# Designing a minibinder against Chironomini lysozyme

Target, lysozyme from Chironomini: MAFLKFFVLTILINCVNSEFYLSNLNATCLRCLCEGLTNCDVTRGCIDEYCGPFYISRIYWADAGKIVFNEDNPNRENAFSDCARDYQCSTRIVTNHMIKYAKDCNNDQVVDCLDYAAIHLNGFINCHIDLETLSYGKDFLDRFRKCKLY

Starting binder: EEEDESEELEQEYELYQHEYDKLKFRLSLLRISIKDSSSEDREEALKEMIQLMKQMREVLKYMKEVGEAIEQ

This is the structural model for those sequences.
């Protein structure tokens, strides 16, 4: 009984996390994503309603589950911006967004960091658009590729 | 059934809000790209901007239509 429960729990945990585990959304990918976006500038605050090193909007944050600092309140006016401006907190926002929307955008049978970049920049509906064909995509990739090379 | 229709319309409205926010984000990135680009790259980015603005107007139109349906 206890042994079977342990196996079932382990299987369920692996099933829940299998797409995330296989998604290649790791610390290196998250760092490279913010390098491409803002050079990971944690001091930028909020510009044009987009906050922090991942350039996150309030709508993006709400859709990702209204992630806030431990013991904070998502209804507090600055709860969004405080989390979005903090690197560690904002990676939780981005991770939850990608758990919800991750897919193989370029049909190469792998969900990798470039797919996450396309989802973040263009949204999951338009993530098939090659970033090299977009003016802002070329700018992002110039910094993003330097991260990957290193 | 009335509750299901209202809930579906509100979910549709939220989907359009997400699309509009994403288009707005792409526009903000494009404006940054235009400021730093050569004249040739700038012309291409301006064409991209025109297409984004057209898409944004269409999304706002659909959001208005869905919002009016919700108020019925």

All structures and binding changes described here were predicted by computer, and none was measured in the lab.

## Helix 1 and the target's loops

The first variant, His18Met + Lys22Gln, was predicted to be beneficial and became the incumbent. Both mutations lay in binder helix 1. Met18 gave up histidine's hydrogen bond to target Asp63 but still lay against it and reached Tyr101 and Phe124, suitable partners for a flexible nonpolar chain. Gln22 kept lysine's hydrogen bond to the target's His120 backbone and added one to that of Leu121. Neither mutation could be credited alone.

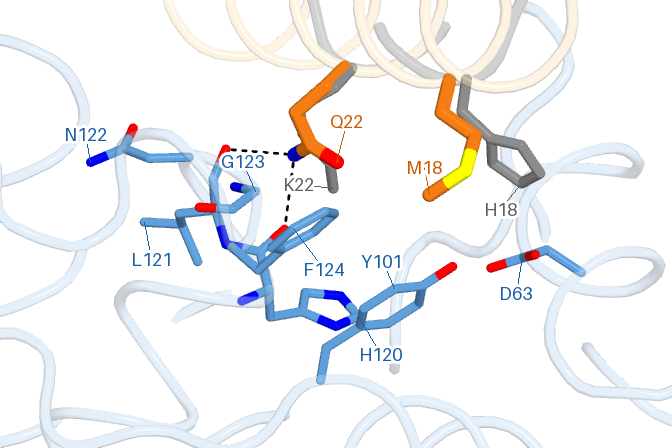
His18Met + Lys22Gln, old side chains gray and new ones orange, with target residues including Asp63, Tyr101, His120, Leu121 and Phe124 in blue. The close-ups each come from a single predicted structure, whose polar contacts are dashed; some don't hold up in repeat predictions, and the text doesn't count them.

In predicted binding, Lys24Leu was neither a gain nor a loss. A salt bridge to target Glu49 gave way to a glancing contact with Tyr50, suggesting that the charge pair contributed little.

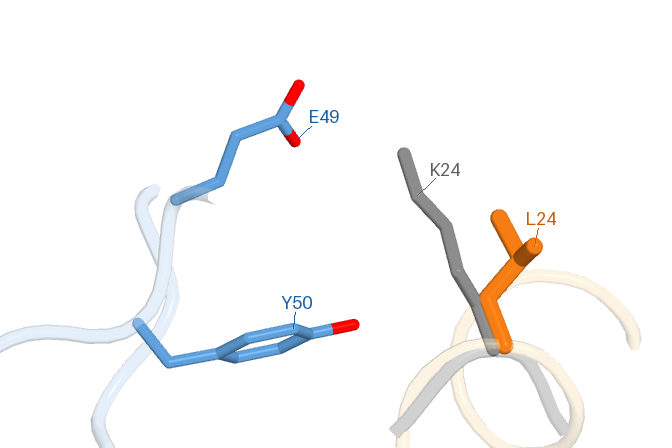
Lys24Leu beside target Glu49 and Tyr50.

With Arg31Asn, the binder was expected to bind as before. Neither residue made steady contact with the target at this stage, although binder Arg26 lost its packing on target Asn122.

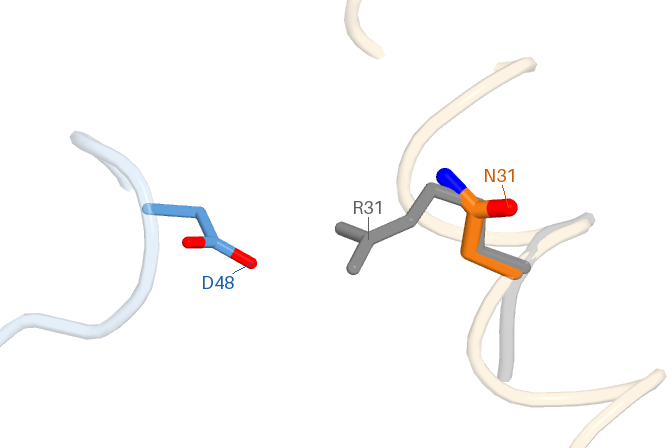
Arg31Asn near target Asp48.

Checked in silico, Ser28Phe looked like an upgrade and was carried forward. Serine had only grazed target Tyr50, whereas the ring lay against Ile47, Asp48, Tyr50 and Tyr55. It probably covered nonpolar surface that serine was too small to reach.

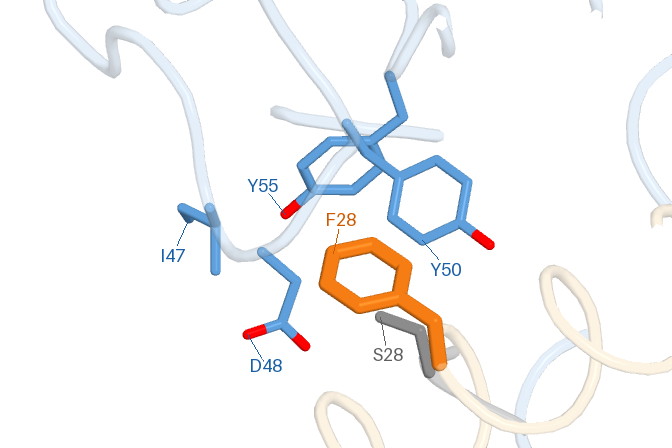
Ser28Phe with target Ile47, Asp48, Tyr50 and Tyr55.

Against the incumbent, Phe28His + Ala45Gly was modelled as equivalent. His28 retained target Asp48 and Tyr50 but lost Ile47 and Tyr55, while position 45, in helix 2, still only brushed target Ser135. Binder Leu15 gained contact with target Phe124. A smaller ring may suffice at 28, though it was never tried alone.

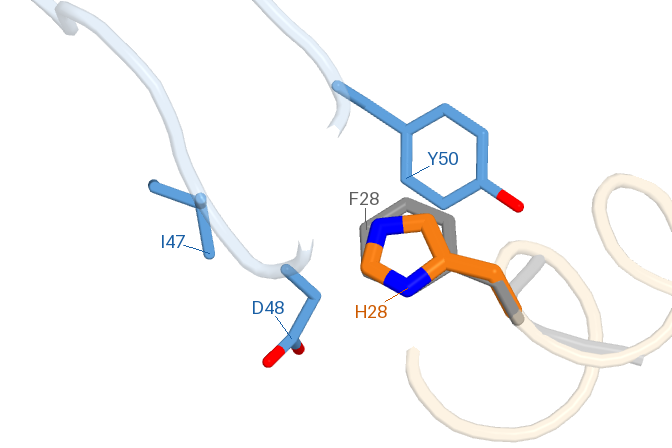
Phe28His with target Ile47, Asp48 and Tyr50, the old binder overlaid on the new pose.

The Phe25Leu variant was predicted to be detrimental. Phenylalanine had spanned target Tyr50, Tyr55, His120 and Leu121; leucine kept only Tyr50, including the backbone hydrogen bond. Neighboring binder residues Phe28 and Leu29 also lost contacts. Being nonpolar was apparently not enough here without the breadth of a ring.

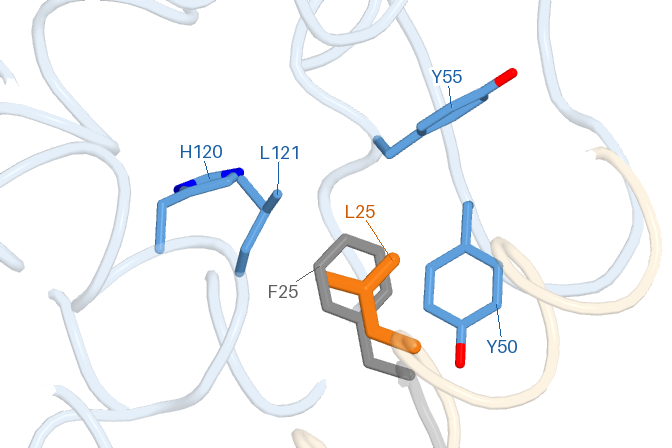
Phe25Leu among target Tyr50, Tyr55, His120 and Leu121.

For computed affinity, Lys24Arg was no advance and no setback. Arginine preserved the salt bridge to target Glu49, as one positive side chain often can for another, and binder Ile32 picked up target Tyr55.

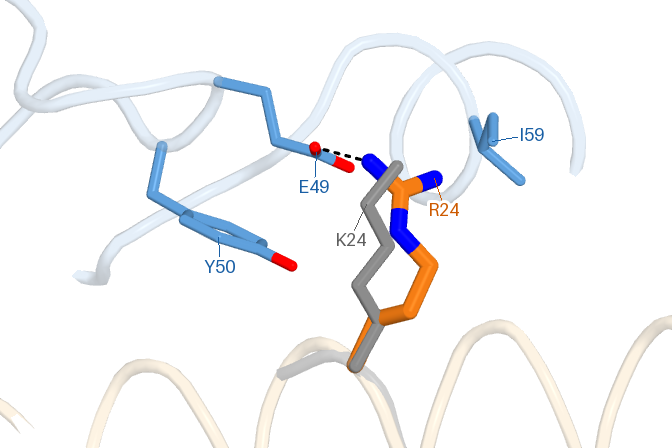
Lys24Arg with target Glu49, Tyr50 and Ile59.

## Around target Ser135 and beyond the contact surface

Leu30Trp left the binder's predicted affinity where it was. Leucine had touched target Tyr136, and the larger indole added Leu134 and Ser135. However, binder Arg26 lost packing on target Tyr136 and binder Leu29 on Tyr55, which may have offset the gain.

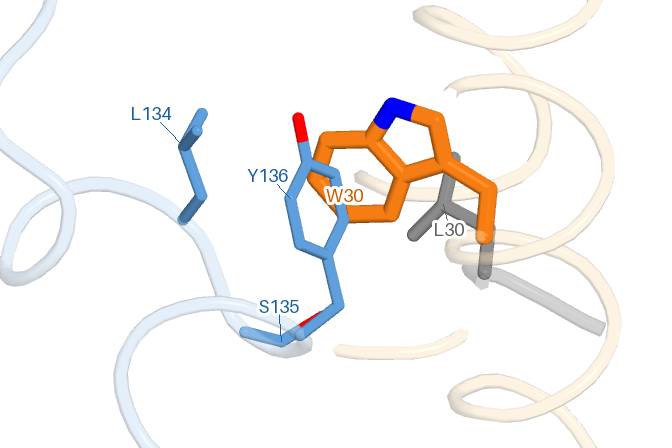
Leu30Trp with target Leu134, Ser135 and Tyr136.

In silico, Ser39Gly came out as an upgrade and joined the incumbent. Neither residue at this binder loop position made steady target contact, though binder Ile32 now rested on target Tyr55. That contact had also appeared with Lys24Arg without benefit, so the contacts did not explain the result.

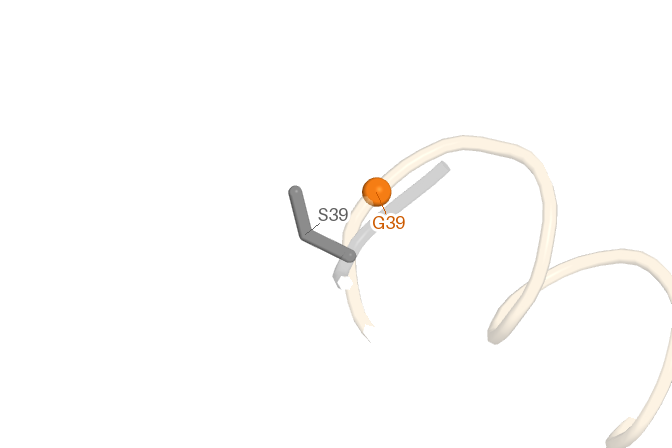
Ser39Gly, with no target residue close enough to draw.

Set against the new incumbent, Glu43Ala was predicted to be equivalent. This helix 2 position had no lasting target contact either way, so its charge probably mattered little.

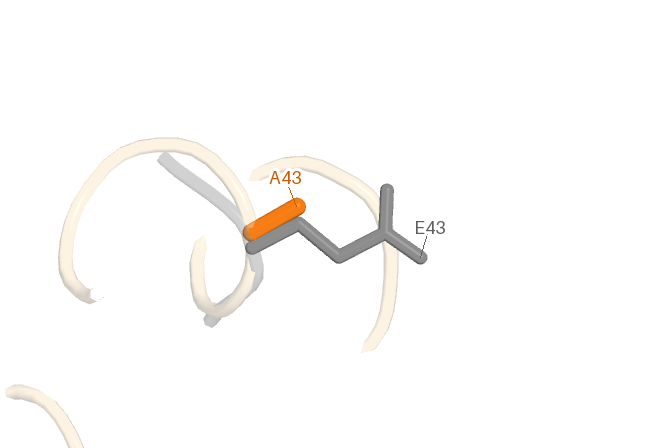
Glu43Ala, with no target residue near enough to show.

The Glu44Lys variant was computed to be inconsequential. Glutamate in helix 2 had skimmed target Ser135, and lysine instead hydrogen-bonded to the Thr133 backbone. Such a bond from a flexible side chain may barely repay the loss of its contacts with water.

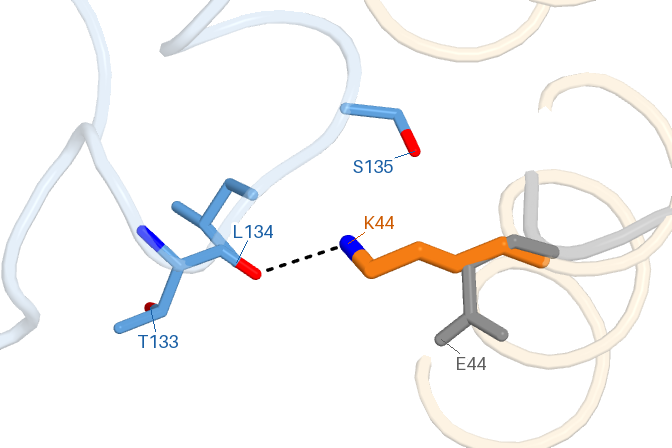
Glu44Lys with target Thr133, Leu134 and Ser135.

In terms of predicted binding, Gln17Glu + Lys24Arg was level with the incumbent. Binder position 17 stayed clear of the target, and Arg24 again maintained the salt bridge to target Glu49.

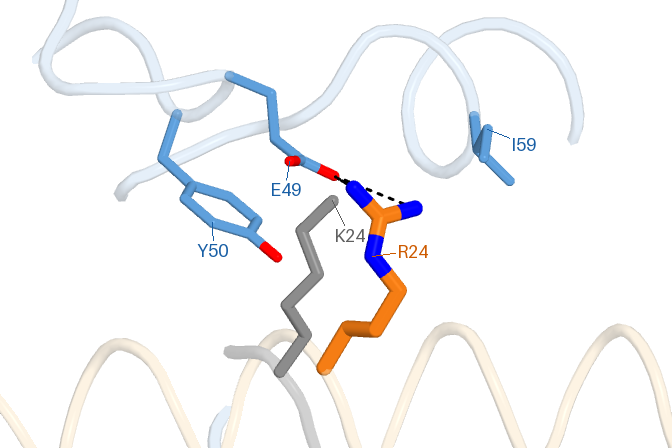
Lys24Arg in the double variant, with target Glu49, Tyr50 and Ile59.

With Glu48Phe, the binder was expected to bind less readily. Its helix 2 glutamate had packed against target Leu134 and Ser135, hydrogen-bonding to both the backbone and side chain of Ser135. Phenylalanine could make neither bond and kept only Leu134. The pose shifted, and binder Met18 lost target Tyr101 and Phe124, suggesting that the glutamate helped set the binder's orientation.

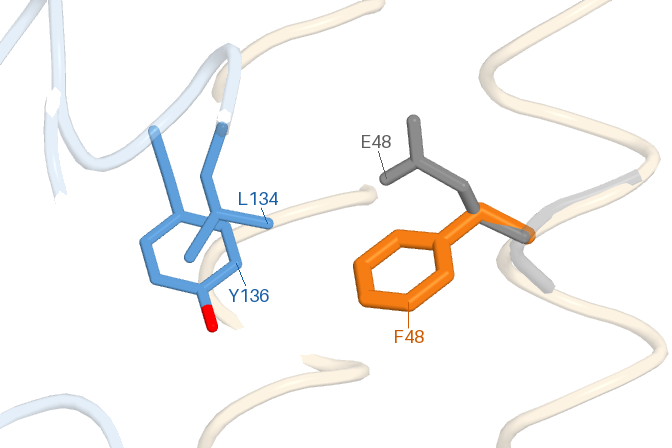
Glu48Phe with target Leu134 and Tyr136, the old binder overlaid on the new pose.

## Along the binding face of helix 1

Modelling Arg31His indicated a downgrade. By now binder Arg31 formed a salt bridge with target Asp48, which the shorter, mostly neutral histidine did not replace. Binder Glu19 and Gln22 also lost interactions with target Ile125. The bridge's absence from the earlier incumbent may explain why Arg31Asn had been tolerated.

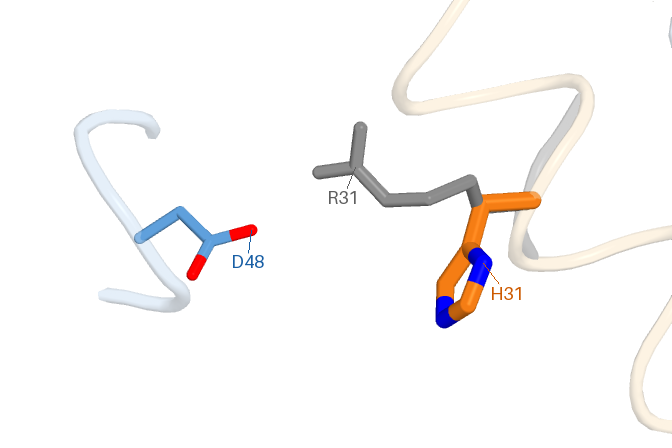
Arg31His near target Asp48.

Compared with the incumbent, Met18Ile + Leu29Ile was predicted to be weaker. Ile18 touched target Asp63 in place of Tyr101 and Phe124, while Ile29 kept target Tyr55 and Tyr136 but lost Leu121. Isoleucine branches close to the backbone and may have lacked reach at either site; the two effects could not be separated.

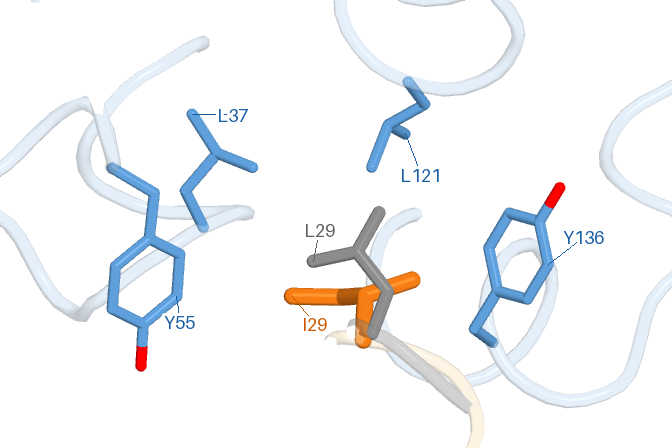
Leu29Ile with target Leu37, Tyr55, Leu121 and Tyr136.

The Ser33Ala variant made no appreciable difference in the prediction. Alanine lost serine's hydrogen bond to target Asp139, kept Tyr136 and added Ser135, so the hydroxyl seemed dispensable.

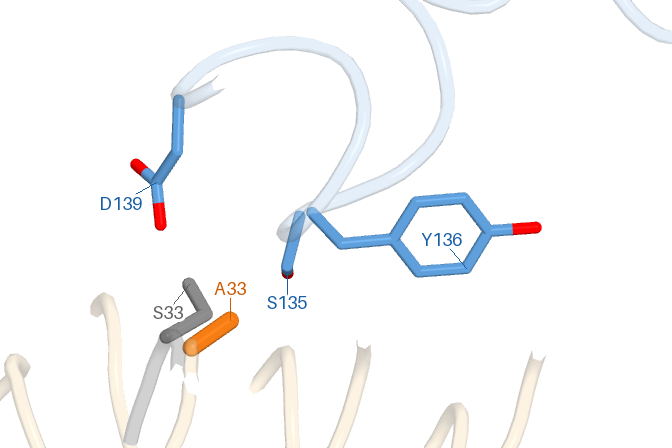
Ser33Ala with target Ser135, Tyr136 and Asp139.

For modelled binding, Asp21Glu + Arg26Trp was a step backward. Glu21 still lay on target Ile59 but brought its negative charge close to Glu49. Trp26 retained arginine's contacts with target Asn122 and Tyr136, touched Asn126, and added hydrogen bonds to Asn122 and the Leu121 backbone. Meanwhile binder Met18 lost target Tyr101. Charge repulsion, the bulky indole or both could have been responsible.

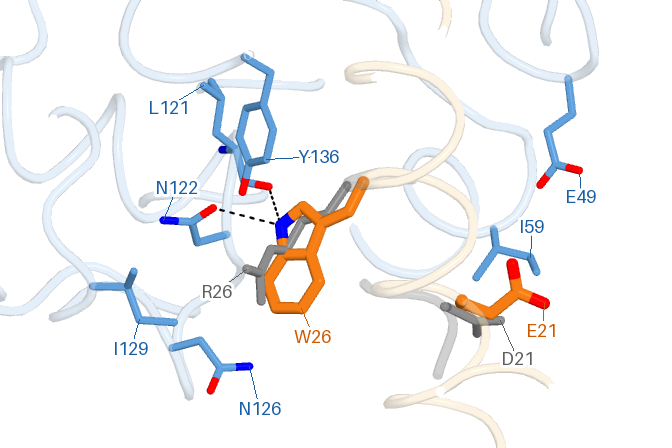
Asp21Glu + Arg26Trp with target residues including Glu49, Ile59, Leu121, Asn122, Asn126 and Tyr136.

Carrying Leu30Val, the binder was expected to bind as readily as the incumbent. Valine still reached target Tyr136, while binder Ser33 moved its packing from that residue to Ser135. Together with the tryptophan variant, this suggested that size mattered little at position 30.

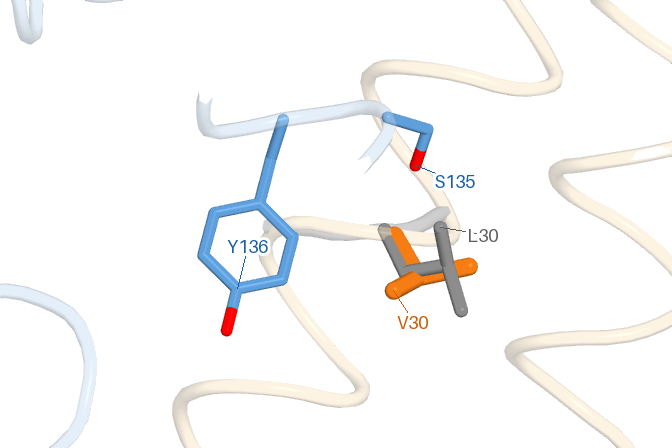
Leu30Val with target Ser135 and Tyr136.

Examined in silico, Leu29Phe looked like a downgrade. The ring kept leucine's contacts with target Tyr55, Leu121 and Tyr136 and added Leu37 and Phe140. Farther along the helix, however, binder Glu19 and Gln22 lost their hold on target Ile125, and Gln22 moved back toward His120 and Leu121. The extra bulk may have changed how the helix sat, at a cost greater than the local gain.

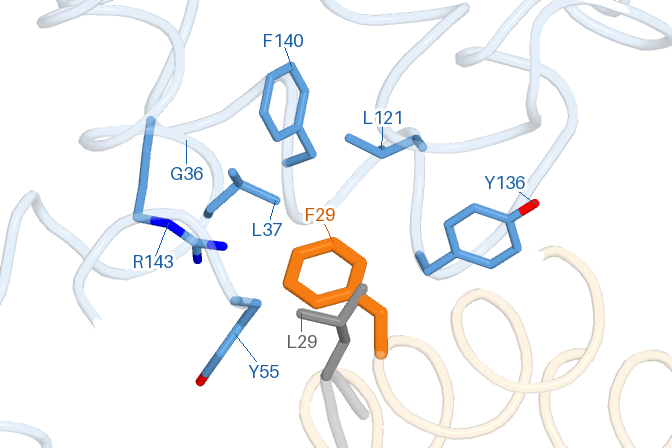
Leu29Phe with target residues including Leu37, Tyr55, Leu121, Tyr136 and Phe140.

## The whole interface

The best design overall carried His18Met + Lys22Gln + Ser28Phe + Ser39Gly. It was predicted to bind far better than the starting binder, and its interface was modelled with confidence.

Final binder: EEEDESEELEQEYELYQMEYDQLKFRLFLLRISIKDSSGEDREEALKEMIQLMKQMREVLKYMKEVGEAIEQ

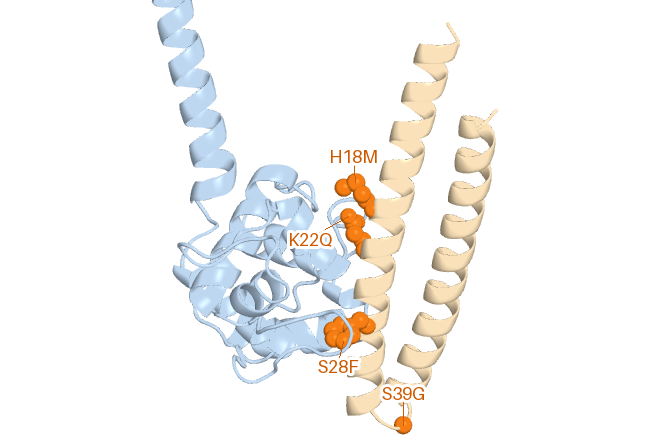
The final complex, with the target pale blue, the binder pale orange and side chains that differ from the start as orange spheres.

The predictions favored a nonpolar core on helix 1, laid over target Tyr50, Tyr55, Leu121 and Tyr136. It called for phenylalanine at binder position 25, a ring at 28 and leucine at 29. At one end, they favored the pair of Met18, against target Tyr101 and Phe124, and Gln22, which finally hydrogen-bonded to the backbone of target Phe124 and Ile125. Two charged binder residues also appeared worth keeping: Arg31 opposite target Asp48, and Glu48 bonded to target Ser135. Glycine was favored at loop position 39, for no clear reason, while positions 24, 30, 33, 43 and 44 tolerated the replacements tried.

The predictions argued against shrinking Phe25, enlarging Leu29, putting histidine at 31 or making position 48 nonpolar, and against the pairs Met18Ile + Leu29Ile and Asp21Glu + Arg26Trp. Extra contacts at one position did not guarantee a predicted gain, so a larger side chain is best judged by what happens along the whole helix.